A surface that mixes exposed aromatic rings, charged side chains and a glycine-rich loop asks a partner to do several things at once: cover the rings, complement the charges and replace the water around bare backbone. The target here, an HTH lysR-type domain-containing protein, posed this problem to a helical minibinder of 84 residues.

Target sequence: MSPRLRAVAHLRLRLSDDLSIGPGKARLLEAIAETGSIAAAGRRLKMSYKRAWSLVEEMNRAFAEPLVTSARGGSSGGGASLTATGRQVAAGYRRVEERAEAAVAEEISALRSLLAPTGTPQEGSRNEK

Starting binder sequence: MSEFEELRKKLLAMDEEELKDWVVDNLWVVFKERREKGAKISMKAMFDQLEKFLKTYSLKELAKNPEELLELIEKAAEEAEKEQ

In silico complex, binder last:
């Protein structure tokens, strides 16, 4: 499903007074899981590594268990990954997104039915009537 | 020694951007470990040392000697800790 078809966009979950999870944090968690690297995840998302590290620190501090773990390089080369909690948060965010979209589908359809057709003025092109 | 051969192969297979990402991630881990032990390292000091590192060293040349690369990463964290 393309992002242009999704009606509920930029969903932000306020989980406490001090923590919100929006699409930026969710995308960062997913990119870390895919790349194995906080720096690479930030680069993929056009996010500075300073920003990416700050978001990871914020999330790791806010939850009872860290969301992202990192290992220093050695013979294994190190890397970053999501913890079980990190995977739960990323998946949970996407599930809330999906359920919110489904829950308001009729309301969105009703609103869309009020839109002008493709923005084309009918009166301007149909003066002969 | 042989334990670093797999790392060497991994790093030499990376392009310049991937090597930079790897170095940045490893500096982050070393800084985090030091802060957990009580070191006071500001974000500014950390990024200043990272920029100095990237200006000072050819990452492709350092990838040939991963043990030296890891030691230099530790040294950059020590220098960041001395930041006023």
């Amino acid at each position: 499903m393309s992002p242009r078809l999704r009606a509920v966009a930029h969903l932000r979950l306020r989980l406490s007074d001090d923590l919100s999870i929006g699409p930026g944090k969710a995308r960062l968690l997913e990119a870390i899981a895919e790349t194995g690297s906080i720096a690479a995840a930030g680069r993929r998302l056009k996010m500075s590594y300073k920003r990416a590290w700050s978001l990871v620190e914020e999330m790791n501090r806010a939850f009872a268990e860290p969301l992202v773990t990192s290992a220093r390089g050695g013979s294994s080369g190190g890397g970053a990954s999501l913890t079980a909690t990190g995977r739960q948060v990323a998946a949970g965010y996407r599930r809330v997104e999906e359920r919110a979209e489904a829950a308001v589908a009729e309301e969105i359809s009703a609103l869309r039915s009020l839109l002008a057709p493709t923005g084309t003025p009918q009166e301007g092109s149909r003066n002969e009537k | 020694m042989s334990e670093f051969e797999e790392l060497r192969k991994k790093l030499l297979a990376m392009d310049e951007e991937e090597l930079k990402d790897w170095v940045v991630d490893n500096l982050w881990v070393v800084f985090k470990e030091r802060r957990e032990k009580g070191a006071k390292i500001s974000m500014k000091a950390m990024f200043d040392q990272l920029e100095k590192f990237l200006k000072t060293y050819s990452l492709k040349e350092l990838a040939k000697n991963p043990e030296e690369l890891l030691e230099l990463i530790e040294k950059a964290a020590e220098e960041a800790e001395k930041e006023q």

All structures were modelled, and every effect on binding was predicted from those models rather than measured.

At the start, binder helix 2 ran across target residues S37 to A40, R43, Y49 and W53 and reached the target loop spanning A71 to G77. Helices 1 and 5 also met that loop, while helix 3 lay against target Y49, K50 and W53. Each subsequent design was made from the best so far, the incumbent, and compared with it.

With the edit D25V, in helix 2, binding was predicted to be far poorer. The aspartate had formed hydrogen bonds with target S37 and the backbone of I38 and A39. A valine side chain can form none, which probably explains the loss, although the variant could not be placed reliably on the target.

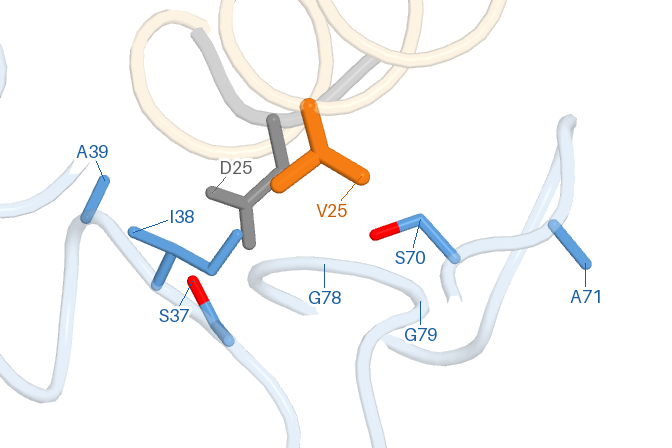
D25V is shown near target S37, I38, A39, S70, A71, G78 and G79, with the old side chain gray, the new one orange and target residues blue. In every panel, a dashed line is a polar contact in that particular model; the text follows the consensus of the predictions, so the two can differ.

In comparison to the incumbent, the design carrying E74F in helix 5 showed a loss of predicted affinity. A salt bridge to target R72 gave way to a ring resting against that arginine, and binder W22 lost its hydrogen bond to the target G77 backbone. New packing elsewhere, on target Y49, W53 and E57, apparently did not compensate.

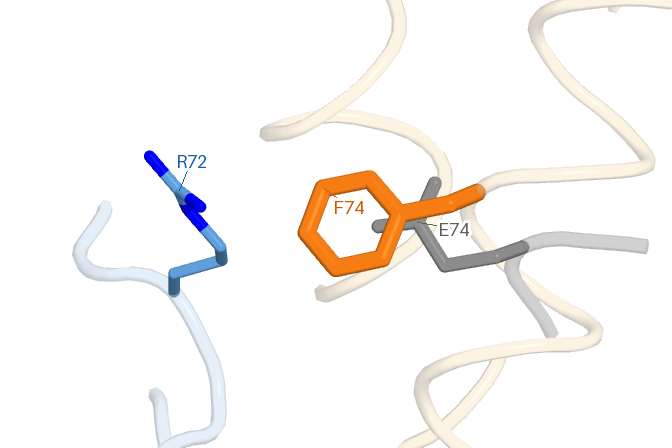
E74F is shown beside target R72.

For E6K, in helix 1, the predicted outcome was a gain of affinity. The glutamate had made no lasting contact, whereas the lysine lay against target S75, and binder K10 gained a hydrogen bond to the target G74 backbone. This hold on the loop seemingly outweighed contacts lost by binder E3, W22 and F47. The design became the incumbent.

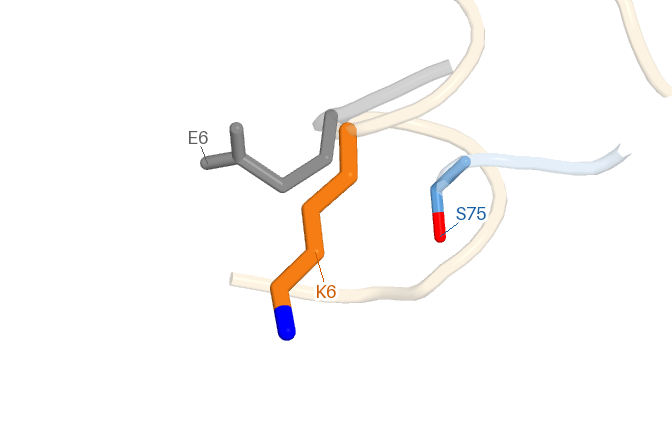
E6K is shown with target S75, the old binder overlaid on the new pose.

The L54K variant, edited in helix 3, was expected to bind far more weakly than this incumbent. The leucine had only grazed target Y49, but lysine found no steady partner, and binder L50 lost its own contact with that ring. L54 may have served mainly as nonpolar support for its neighbours.

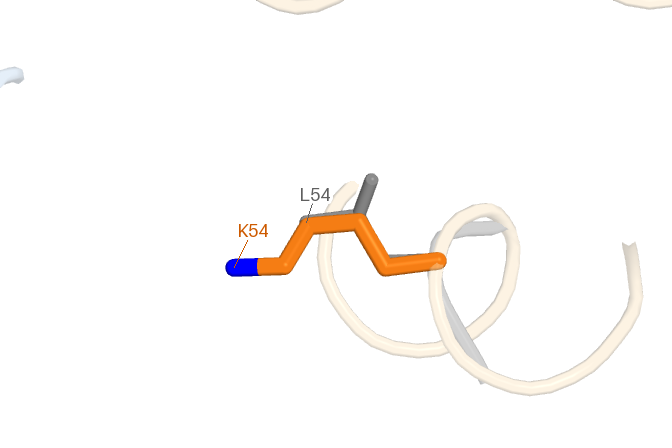
L54K is shown with the old binder overlaid on the new pose and no target residue near enough to draw.

The computed reading of K6N was a loss in affinity. The shorter, neutral asparagine merely brushed target S75, binder K10 lost its bond to target G74, and binder W28 parted from target E57. Together with the earlier glutamate, this suggested that lysine's reach, its charge or both suited position 6.

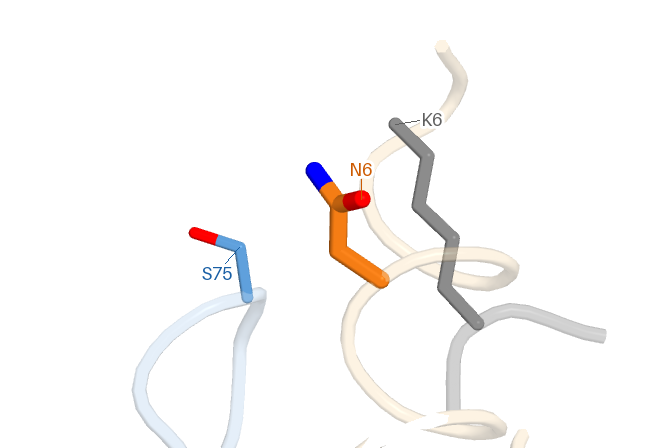
K6N is shown beside target S75.

When E51M was made in helix 3, modelled binding was poorer. The glutamate had leaned on target K50 and formed a salt bridge with it, while methionine made no persistent contact. Binder F47 and L50 also came away from target K50 and Y49, respectively, and binder K10 from target G74. The charge pair had plausibly helped to seat the helix.

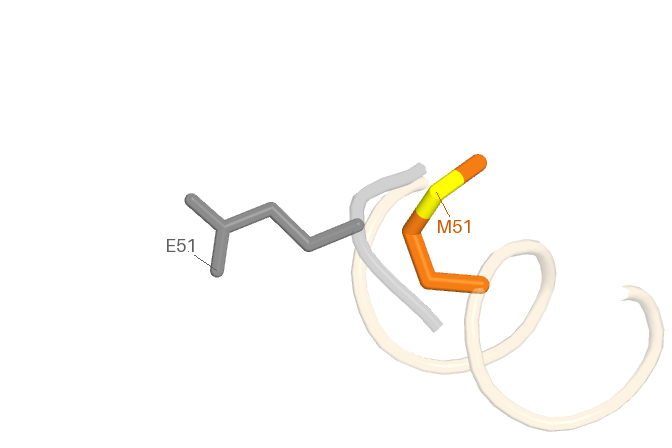
E51M is shown with the old binder overlaid on the new pose and no target residue within drawing range.

Relative to the incumbent, D25N lowered the predicted affinity. Asparagine is nearly the same shape as aspartate, yet it left target S37 and A39, bonding instead to the backbone of target A71 and touching G79. The original site therefore seemed to prefer a negative charge, as backbone NH groups at the start of a helix often do.

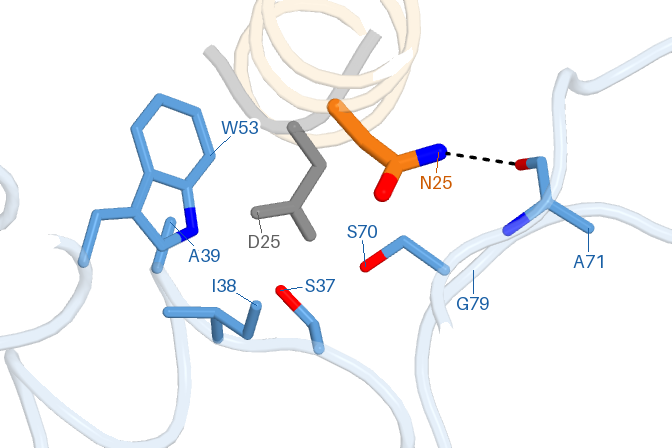
D25N is shown among target S37, I38, A39, W53, S70, A71 and G79.

For L7Y, in helix 1, the prediction was a loss of affinity. Leucine had rested on target G74 and S75, whereas tyrosine lay against G73 and G77. Binder K6, W22 and N26 all lost contacts with that loop, and binder R35 came near the like charge of target R61. The phenol appeared to fit only at its neighbours' expense.

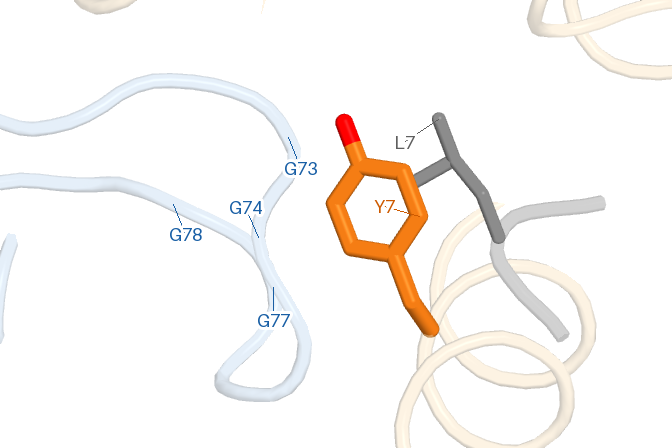
L7Y is shown with target G73, G74, G77 and G78, the old binder overlaid on the new pose.

D25V, now made alongside the retained E6K, was expected to bind far more weakly than the incumbent. It removed the carboxylate bonded to target S37 and the A39 backbone, and again no dependable binding geometry emerged. The altered helix 1 evidently could not make up for it.

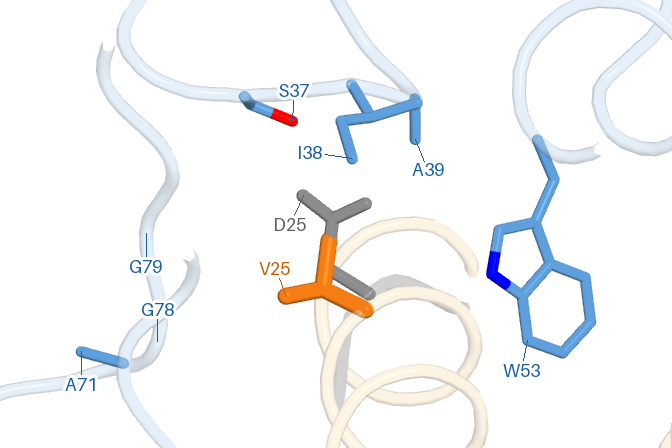
D25V is shown among target S37, I38, A39, W53, A71, G78 and G79.

On L54W, the models pointed to a loss in affinity. Where leucine had hardly reached target Y49, tryptophan formed a hydrogen bond with it, and binder F47 regained contact with the same ring. These contacts did not explain the result, though neither a charged nor a bulkier residue had matched leucine here.

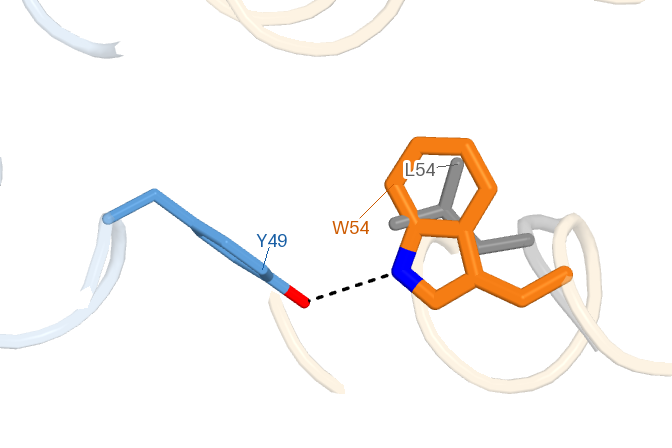
L54W is shown beside target Y49.

With D25E, binding was predicted to be poorer. Glutamate kept the hydrogen bonds to target S37 and A39 and added packing and a backbone bond at I38, so the contacts alone gave no reason for a loss. The extra methylene may have cost strain or conformational freedom at a site that aspartate already reached.

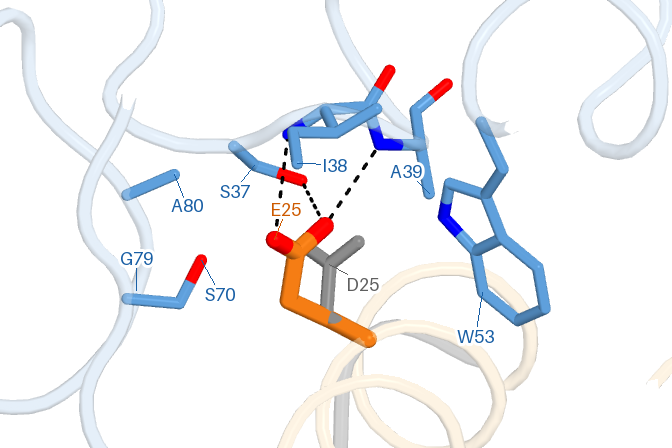
D25E is shown among target S37, I38, A39, W53, S70, G79 and A80.

In comparison to the incumbent, the design carrying E51D showed a gain in predicted affinity. Aspartate preserved the salt bridge to target K50 while giving up glutamate's packing against it. Set beside E51M, this implied that the charge mattered most, perhaps delivered more cheaply by a less flexible side chain. E6K+E51D became the incumbent.

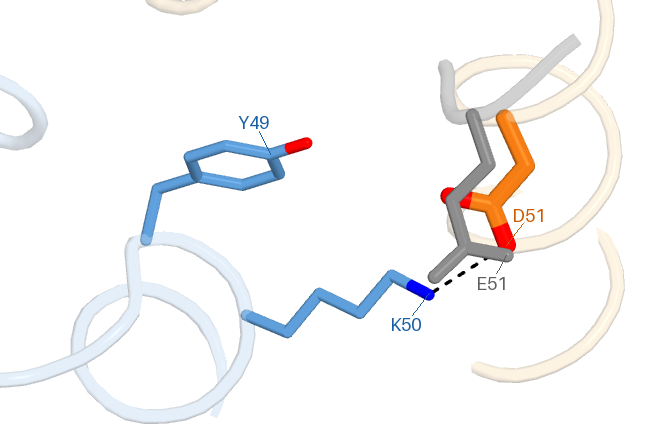
E51D is shown with target Y49 and K50.

For L7F, the predicted outcome was essentially unchanged affinity. Phenylalanine stayed on target G74 but not S75, and binder K10 lost its backbone bond to G74, which suggested that this bond was dispensable. Since this ring was tolerated, tyrosine's difficulty may have come from its hydroxyl. Leucine was retained.

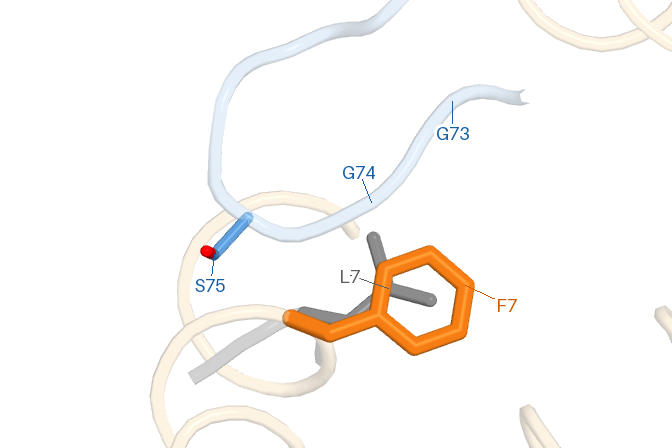
L7F is shown with target G73, G74 and S75.

The M43L variant, edited in helix 3, was expected to bind about as tightly as the incumbent. Methionine had touched target W53 and E57, and leucine touched S54 and E57. The exchange seemed an even one, perhaps because other binder residues also covered the tryptophan, and it was not carried forward.

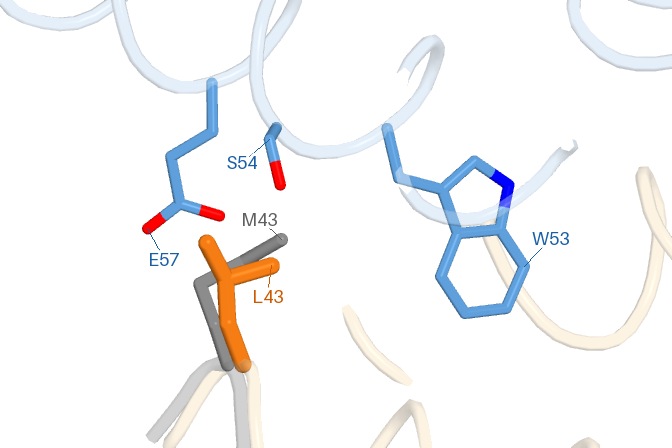
M43L is shown with target W53, S54 and E57.

The computed reading of E17D, in helix 2, was no real difference. Either acid lay against target R43, so length appeared to matter little here. A salt bridge formed between binder K32 and target E57 without evident net benefit, and the incumbent stood.

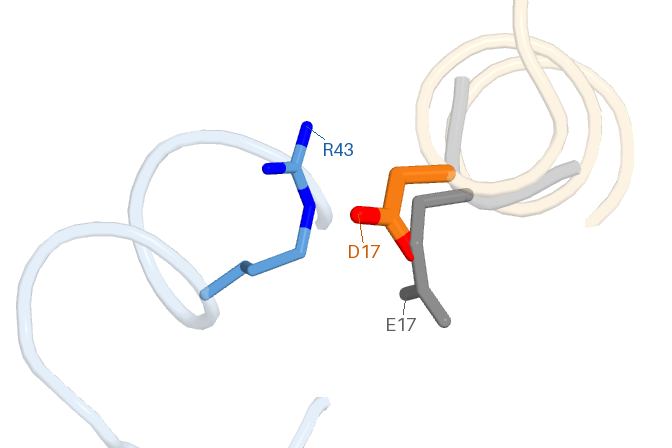
E17D is shown beside target R43.

When E67K was made in helix 5, modelled binding was better. Neither residue held a steady contact with the target, so direct interactions offered no explanation. Reversing the charge might have altered longer-range electrostatics or the binder's own fold. E6K+E51D+E67K became the incumbent.

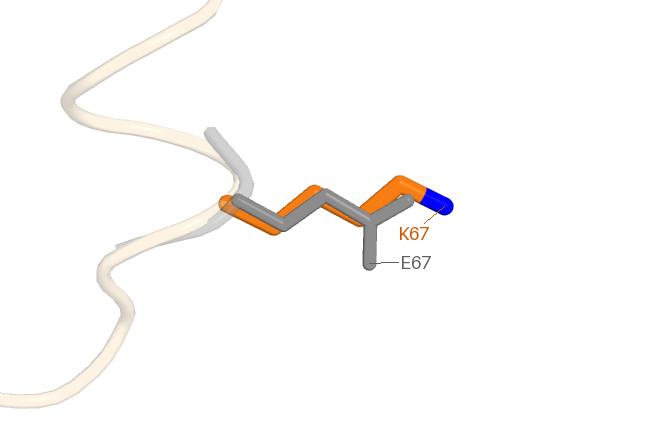
E67K is shown with no target residue close enough to draw.

Against this incumbent, F31L in helix 2 brought a large loss of predicted affinity. Phenylalanine had lain against target W53, and leucine did not maintain that contact. Along the helix, binder L27 left target W53, binder W28 left target V56, and binder D21 lost its hydrogen bond to target Y49. Although binder L50 and D51 gained contacts with Y49, the aromatic ring seemed necessary to keep helix 2 well seated.

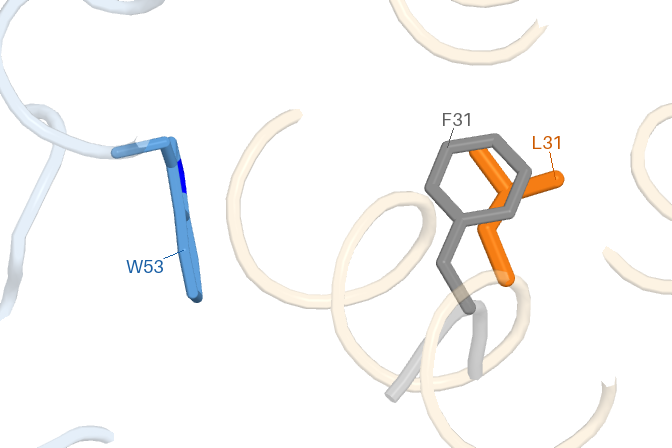
F31L is shown beside target W53.

For N26Y, also in helix 2, the prediction was a loss of affinity. A hydrogen bond to the target G73 backbone was traded for packing on R72, and binder E3, K6 and L7 lost contacts at target G74 or S75. The small amide had probably helped to hold the loop where helix 1 could meet it.

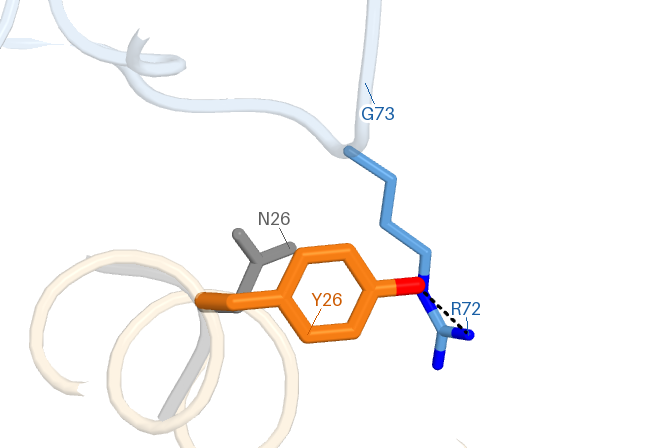
N26Y is shown with target R72 and G73.

The L7N variant was expected to bind far more weakly than the incumbent. In place of leucine's packing on target G74 and S75, asparagine only skimmed G73, and binder E3 lost its hydrogen bond to target S75. With phenylalanine tolerated and tyrosine disfavoured, position 7 appeared to need a fully nonpolar side chain.

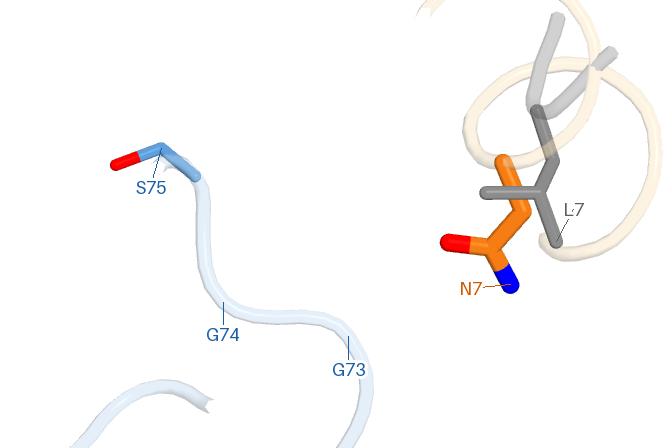
L7N is shown with target G73, G74 and S75.

The best design overall was E6K+E51D+E67K. Its interface was modelled with confidence, and it was predicted to bind far better than the starting binder.

Final binder sequence: MSEFEKLRKKLLAMDEEELKDWVVDNLWVVFKERREKGAKISMKAMFDQLDKFLKTYSLKELAKNPKELLELIEKAAEEAEKEQ

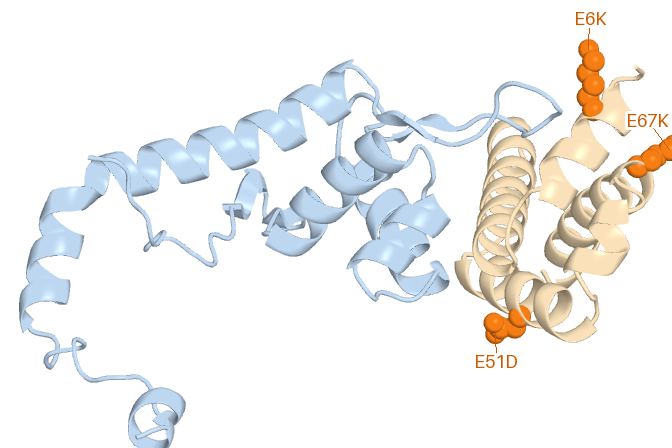
The whole final complex is shown with the target pale blue, the binder pale orange and the side chains that differ from the start as orange spheres.

The predictions favoured a binder anchored through helix 2. Position 25 called for aspartate against target S37 and the I38 and A39 backbone, where a neutral amide or a longer acid fared worse and valine far worse. Phenylalanine at 31 suited target W53, which binder V24, L27, W28, M43, M46, F47 and L50 also surrounded. The target's glycine-rich loop was best met by asparagine at 26, lysine at 6 and leucine or phenylalanine at 7.

Around that centre, the predictions favoured a short acid at binder position 51 for target K50 and glutamate at 74 for target R72, along with leucine at 54 and lysine at 67, though the latter pair made little or no direct contact. Conservative edits at binder positions 17 and 43 were tolerated. The changes to avoid were trading salt bridges for nonpolar side chains, putting polar groups at 7 or 54, exchanging the ring at 31 for leucine, and giving up the backbone hydrogen bonds made at 25 and 26, even when new contacts appeared in their place.